Antibody variants against a Lachnospiraceae poly(A) polymerase

The target is a poly(A) polymerase from Lachnospiraceae, possibly just one domain of it. Its site combines a largely hydrophobic helical surface with neighbouring strands and loops that carry acidic and polar side chains.

Target sequence: MKLKKNINVQAFLETVKKCDGNVYFKTIEGDQLNLKSLLSQYILVSIIENRELIRNGIIEYSMEADAPMLAQFLE

The starting binder, an antibody Fv: VH: QVQLQESGPGLVKPSQTLSLTCSFSGFSLSKSSMGAGWIRQPSGKGLEWLAHISGNDKKHYNPSLKSRLTISKDTSKNQVSLKITSVTAADTAVYFCAHGYRYRFAASYWGQGTLVTVSS VL: DIQMTQSTSSLSASVGDRVTITCRASQSGPIILNWYQQKPGKAVKLLIYYADRLQSGVPSRFSGSGSGTDYTLTISSLQQEDFATYFCQQGGIGSWTFGQGTKLEIK

In silico complex, binder last:
Amino acid sequence: MKLKKNINVQAFLETVKKCDGNVYFKTIEGDQLNLKSLLSQYILVSIIENRELIRNGIIEYSMEADAPMLAQFLE
Amino acid sequence: QVQLQESGPGLVKPSQTLSLTCSFSGFSLSKSSMGAGWIRQPSGKGLEWLAHISGNDKKHYNPSLKSRLTISKDTSKNQVSLKITSVTAADTAVYFCAHGYRYRFAASYWGQGTLVTVSS
Amino acid sequence: DIQMTQSTSSLSASVGDRVTITCRASQSGPIILNWYQQKPGKAVKLLIYYADRLQSGVPSRFSGSGSGTDYTLTISSLQQEDFATYFCQQGGIGSWTFGQGTKLEIK
């Protein structure tokens, strides 16, 4: 699943904090960022304006119960 | 395979402008989201980051040197260049070009370096 | 700017030793921290990125750890080819800074 265009990044990351499982941003180069960590959040914010990198990235989550909260940010 | 090759003058006189060029092979600067940049090492000393140009042409400079530095990219020649104005003996160093994935903010690939000596 | 300090400039060790090299940031917060290996006449190699992730092709005896202000590079069983100078580096969109380096020498 991919992030929608023009999401509120702060709202997305706050929602990730409320998830019970892990939420990953995966780059096309194969790096996996666990968005539950502060470092990974900082990295995501630092690259968010790179539309090609973000558009080609994938969001994955480890718990299906978290899907309803995340759905508003995903395509 | 990605390769980087620095080219520089070897010797520069004080007050002149030092010009360096990095040639890339194994990938295209015009198609890469990865940045490229310059790092130097004076003899027996540590590494000093100088400048970086991103895939979208944003330029970043070491604040202590910014007034003397100009970084540029020529995608038709697949090259990145650095100019340092008003050089002194303190600019004597081995100069490395480097590039990497910008989301890692690391220099994943380095050239072998080129020595530049500033001397009368 | 965040300054990176490697308080030990030189270490002596023997093949087979466990070696730890430290790096300290001048301020806390999320820091993108990377480790490099430099040998004379050779290209500098990235070893570790994001503090603890192993770069492709780097032997598993290398590992990184740390958060906040304190970071370490560990070599679990030192090999002959590991005698080199090691640098930490903080990065980001802005300015990059390197530690002063730690030279690892044969005892």

Binder residues are marked VH or VL and numbered sequentially along each chain, not by an antibody scheme. All structures and outcomes here come from computer prediction, not from measurement. Each round edits the working design, meaning the best so far, and is judged against it.

Problem 1. What is the expected binding outcome of VL I32L/R53N?

Solution. Probably diminished binding, so the start remains the working design. There, VL I32 rests against target Y42 and I43, and VL R53 hydrogen-bonds to the backbone of target Q32. The variant cannot be placed reliably, and neither edit can be blamed alone.

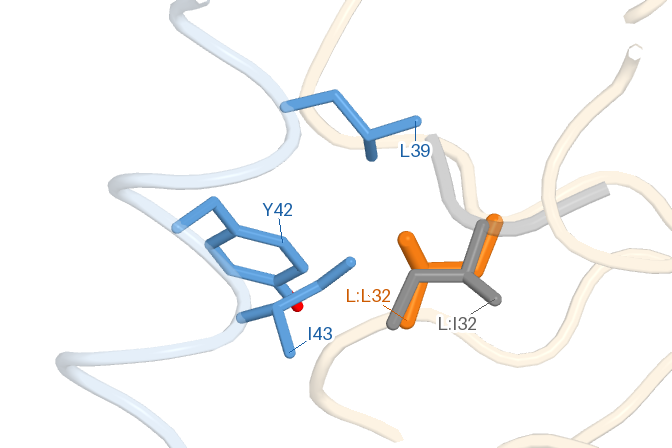
VL I32L is overlaid on the earlier pose near target L39, Y42 and I43, with the old side chain gray, the new one orange and target residues blue. In every panel, a dashed line is a polar contact in that particular model; the description keeps to bonds found in a majority of the models.

Problem 2. Would swapping the working design for VL Y50F improve predicted binding?

Solution. No, it is a lateral change, and tyrosine stays. Both rings lie against target L33 and I43, which suggests that the hydroxyl adds little on this hydrophobic patch.

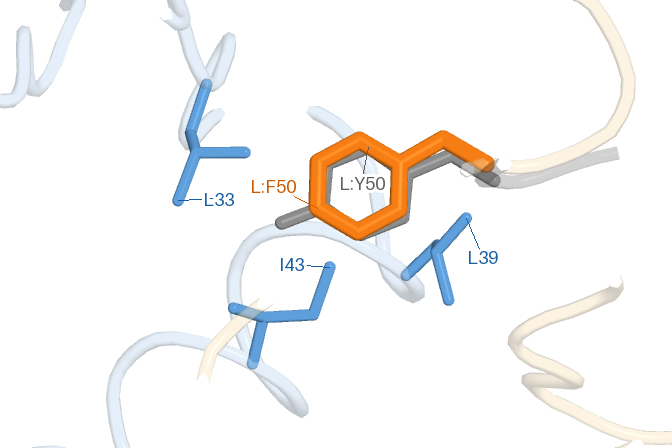
VL Y50F is shown with target L33, L39 and I43.

Problem 3. Does VH R104M improve or worsen binding?

Solution. It worsens predicted binding and is dropped. VH R104 forms a salt bridge with target D31. Methionine is long but uncharged, so losing that pairing is a likely cause, although the variant's own pose is uncertain.

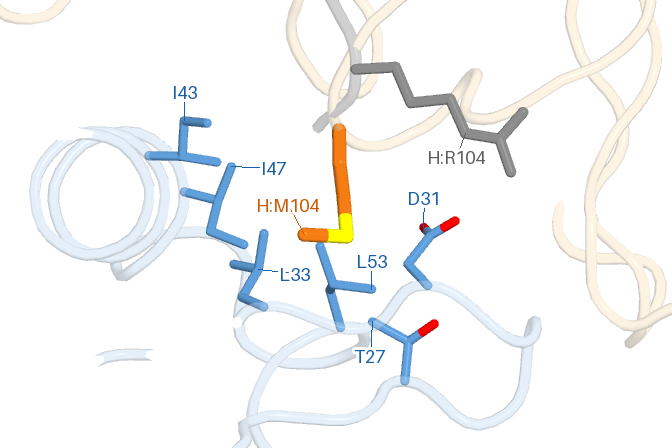
VH R104M appears among target residues including D31, L33 and I47.

Problem 4. How does VH Y101G/VL Y50N change binding?

Solution. It erodes modelled binding, and neither edit is kept. VH Y101 leans on target E29, while VL Y50 covers target L33 and I43. Removing both rings plausibly costs contact surface, but there is no dependable pose to confirm it.

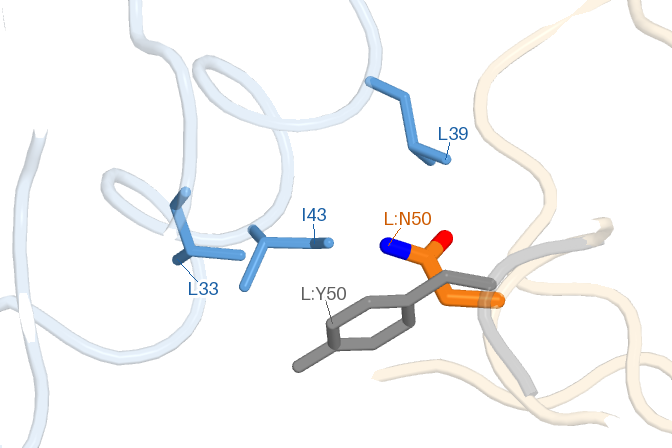
VL Y50N is overlaid on the earlier pose beside target L33, L39 and I43.

Problem 5. How is the thermodynamic favourability of binding affected by VL Y50V/I93Y?

Solution. It is predicted to go down, so the working design stands. Valine may not reach target L33 and I43 as VL Y50 does, and tyrosine may crowd the spot where VL I93 meets target S46. With the variant's placement unresolved, both are conjectures.

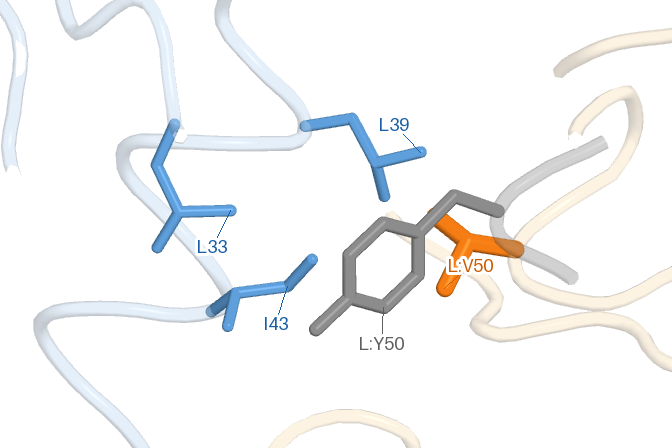
VL Y50V is shown with target L33, L39 and I43.

Problem 6. What is the expected binding outcome of VH Y103R/VL I32V?

Solution. Probably weaker binding, and the pair is set aside. VH Y103 nestles among target T27, E29, D31, I47 and L53, hydrogen-bonding to both acids. Arginine complements their charge but may replace the ring poorly, while valine shortens the VL side chain facing target Y42 and I43. No trustworthy pose emerges.

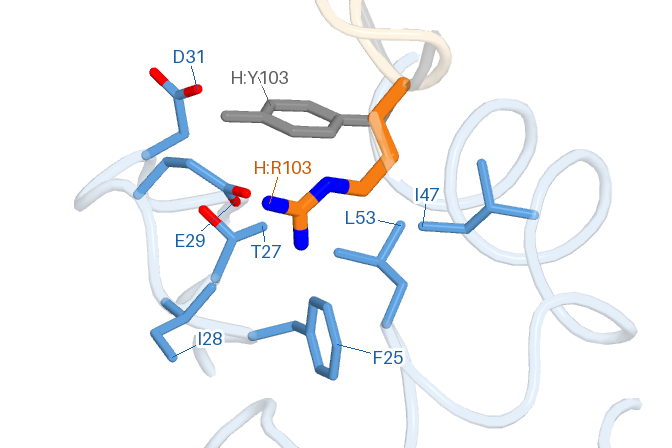
VH Y103R is overlaid on the earlier pose near target T27, E29, D31, I47 and L53.

Problem 7. Would switching to VH Y103R/VL R53L improve on the working design?

Solution. No, it is a predicted setback and is discarded. The VH tyrosine goes again, and leucine lacks the side-chain donors that let VL R53 bond to the backbone of target Q32. The new contacts cannot be read with confidence.

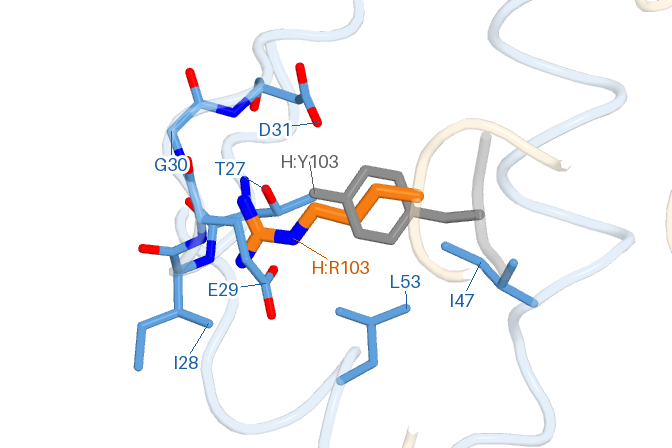
VH Y103R is laid onto the earlier pose beside target T27, E29, D31 and I47.

Problem 8. Does VH R102Y improve or worsen binding?

Solution. It greatly improves predicted binding and enters the working design. The arginine lies against target N50, whereas tyrosine also reaches target I47. Elsewhere, VH S32 gains a backbone hydrogen bond to target N50 and contact with target E52, and VH S33 gains a hydrogen bond to target E29. The ring probably suits this partly hydrophobic spot better than a charge, and may help the neighbouring CDR-H1 loop settle.

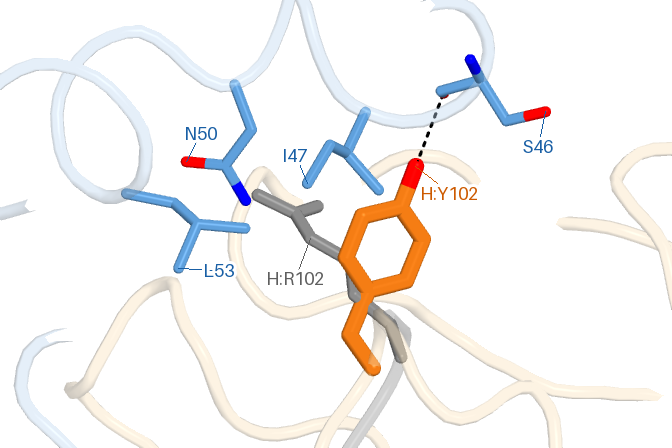
VH R102Y is shown with target S46, I47, N50 and L53.

Problem 9. Briefly, how does VH K31S/VL R53M change binding?

Solution. It boosts computed binding, and both edits are carried forward. VH K31 has no stable target contact, and serine only grazes target E29. The methionine gives up the backbone bond to target Q32, and VL Y49 loses its hydrogen bond to target D31. These contacts do not explain the gain.

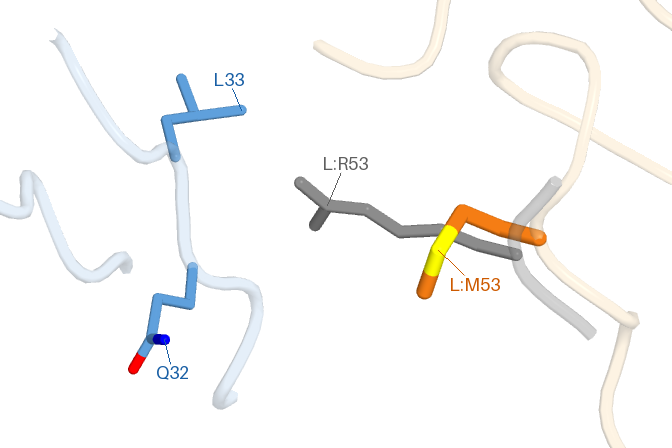
VL R53M appears beside target Q32 and L33.

Problem 10. How does VH Y102A/R104N affect the favourability of binding?

Solution. It falls sharply in the prediction, so the working design is unchanged. The edits remove the ring resting on target I47 and the charge paired with target D31. Either loss could matter, and the variant finds no convincing pose.

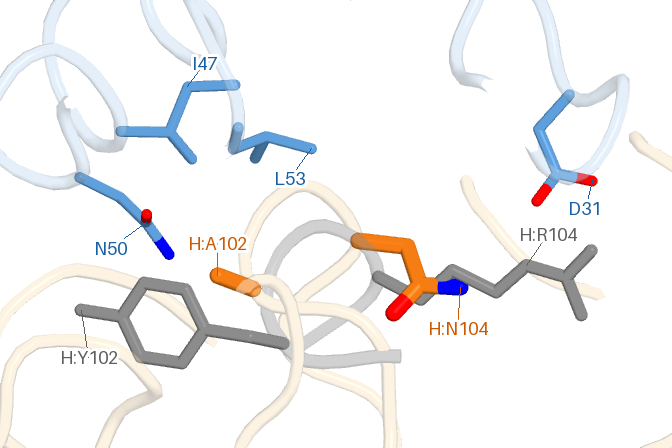
VH Y102A/R104N is shown with target D31, I47, N50 and L53.

Problem 11. What binding outcome is expected from VH N56H/VL M53R?

Solution. Probably improved binding, and this becomes the working design. Histidine keeps asparagine's hydrogen bond to target N50 and adds packing against it. The returning VL R53 bonds to the backbone of target Q32, where methionine has no lasting contact. VL Y49 regains its bond to target D31, and VH S33 now meets target L53. This round cannot divide the credit.

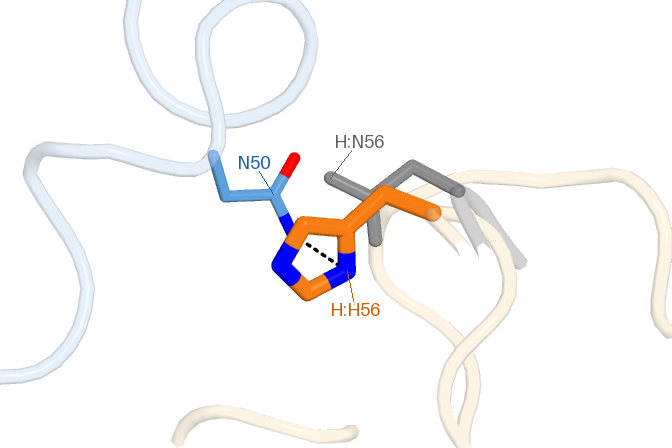
VH N56H appears beside target N50.

Problem 12. Would adopting VL P30I/R53T improve the working design?

Solution. No, it is a large predicted setback and is not kept. VL P30 sits against target L39 and Y42, and isoleucine adds target L38, so touching more residues is no guarantee of a gain. Threonine loses the bond to target Q32, presumably because it is too short.

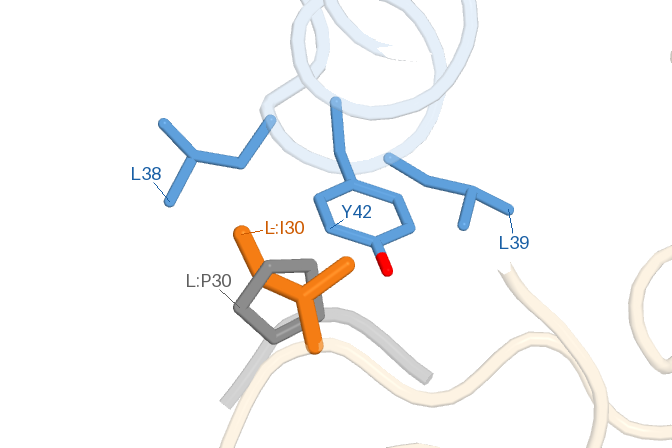
VL P30I is shown with target L38, L39 and Y42.

Problem 13. Does VH H56Q/Y103R improve or worsen binding?

Solution. It greatly worsens predicted binding and is rejected. The edits replace the histidine on target N50 and the tyrosine that now hydrogen-bonds to target T27, E29 and D31. Every variant carrying VH Y103R fares worse and lacks a reliable pose, though each includes another edit.

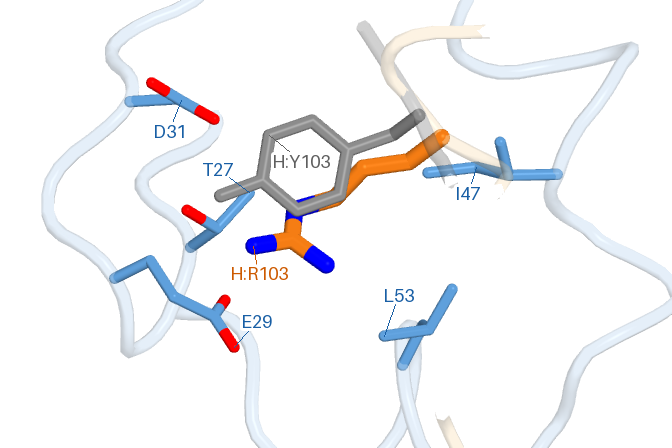
VH Y103R appears with target T27, E29, D31, I47 and L53.

Problem 14. In short, how does VL I31T change binding?

Solution. It leaves predicted binding about as is, and isoleucine stays. Either side chain only brushes target L39, which may explain the tolerance. VL Y49 picks up packing against target D31 without evident benefit.

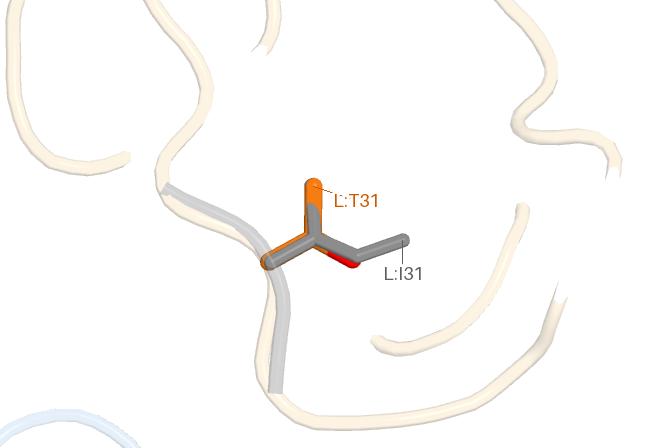
VL I31T is shown with no target residue near enough to draw.

Problem 15. How is the favourability of binding affected by VL R53T?

Solution. It is computed to go down, so arginine stays. Threonine makes no steady contact in place of the bond to target Q32, and VL P30 loses touch with target L39. That bond probably helps, although round 9 shows a design can advance without it. The steeper fall in round 12 suggests that VL P30I adds a cost there.

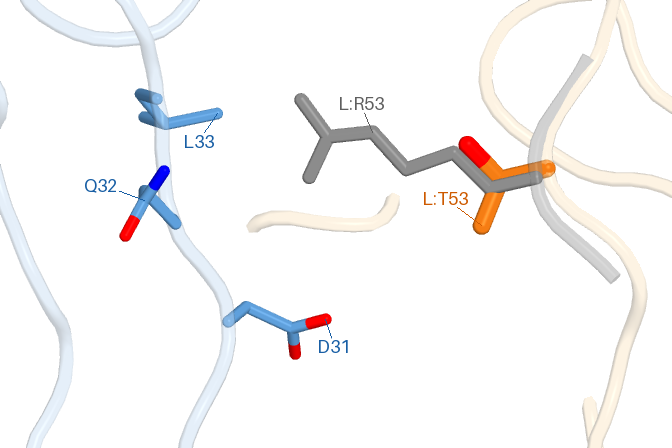
VL R53T appears beside target D31, Q32 and L33.

Problem 16. What is the expected binding outcome of VH H56N/VL P30I?

Solution. Probably diminished binding, and both edits are dropped. Asparagine hardly reaches target N50, which histidine both bonds to and rests against, while isoleucine keeps proline's contacts with target L39 and Y42.

The surrounding interface shifts. VH Y102 gains a hydrogen bond to target N50, VL I32 meets target L39, and VL I93 meets target Y42. However, VH S33, Y103 and F105 lose packing with target L53, E29 and S46 respectively, and the losses may outweigh the gains.

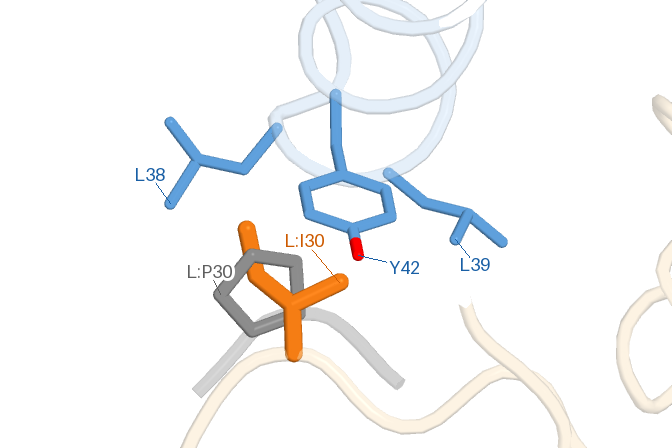
VL P30I is drawn with target L38, L39 and Y42.

Problem 17. Would swapping in VH H56S improve the working design?

Solution. No, it is a predicted setback, and histidine stays. Serine only skims target N50, giving up both the hydrogen bond and the packing. This single edit suggests that polarity is not enough here without histidine's reach and surface.

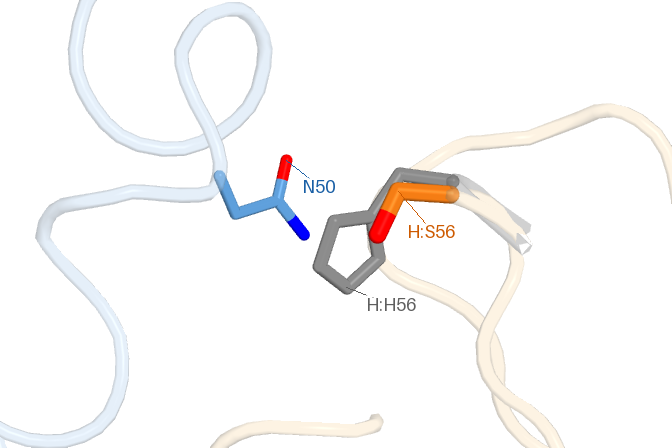
VH H56S appears beside target N50.

Problem 18. Does VH Y101R/R104Q improve or worsen binding?

Solution. It worsens predicted binding by a wide margin and is not kept. VH R101 retains tyrosine's contact with target E29 and forms a salt bridge to target D31, while VH Q104 loses the original bridge and scarcely meets that aspartate. The relocated bridge apparently cannot make up for the original arginine and ring together.

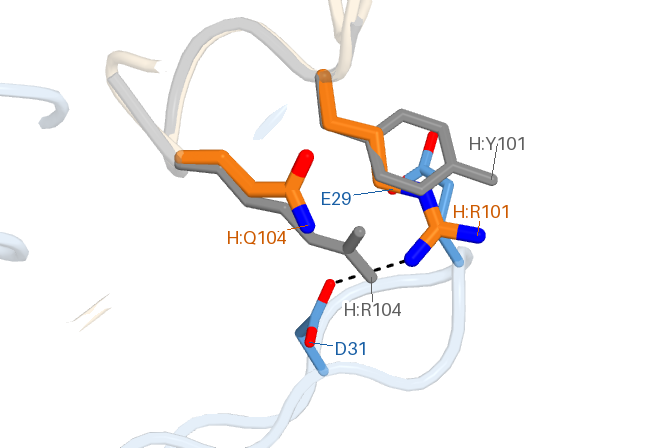
VH Y101R/R104Q is shown with target E29 and D31.

The best design overall comes from round 11. It carries VH K31S/N56H/R102Y, with VL back at its starting sequence. Its modelled interface is confident, and it is predicted to bind far better than the start.

Final sequence: VH: QVQLQESGPGLVKPSQTLSLTCSFSGFSLSSSSMGAGWIRQPSGKGLEWLAHISGHDKKHYNPSLKSRLTISKDTSKNQVSLKITSVTAADTAVYFCAHGYYYRFAASYWGQGTLVTVSS VL: DIQMTQSTSSLSASVGDRVTITCRASQSGPIILNWYQQKPGKAVKLLIYYADRLQSGVPSRFSGSGSGTDYTLTISSLQQEDFATYFCQQGGIGSWTFGQGTKLEIK

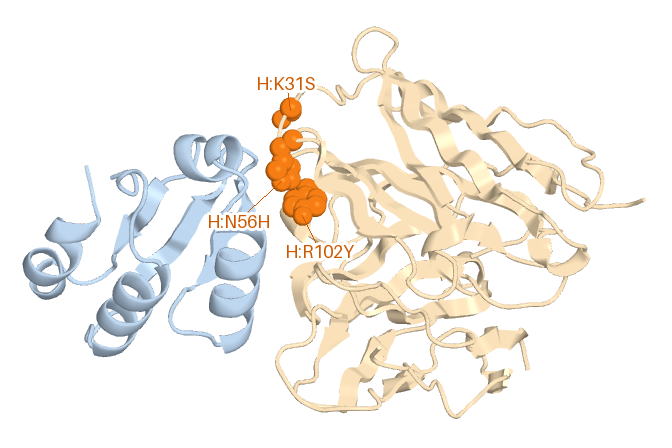
The whole final complex shows the target in pale blue, the binder in pale orange and side chains that differ from the start as orange spheres.

For this target, the predictions favour an aromatic CDR-H3 with a precisely placed positive charge. VH Y102, the clearest single gain, joins VH F105 against target I47. VH Y103 spans the hydrophobic and acidic patches, VH Y101 rests on target E29, and VH R104 pairs with target D31. Around them, VH H56 offers target N50 a ring that can hydrogen-bond, while VH S32 and S33 make polar contacts with target N50 and E29.

On VL, the favoured design sets P30 and I32 against the helical surface around target Y42. Either tyrosine or phenylalanine serves at VL 50, over target L33 and I43. A long hydrogen-bond donor, VL R53, reaches the backbone of target Q32, and peripheral VL 31 tolerates threonine.

The predictions argue directly against VH R104M, VH H56S and VL R53T, and, from paired edits only, against VH Y103R, VL P30I and small replacements for VL Y50. Despite the site's acidic residues, they favour arginine only at particular positions, with rings covering the hydrophobic surface alongside.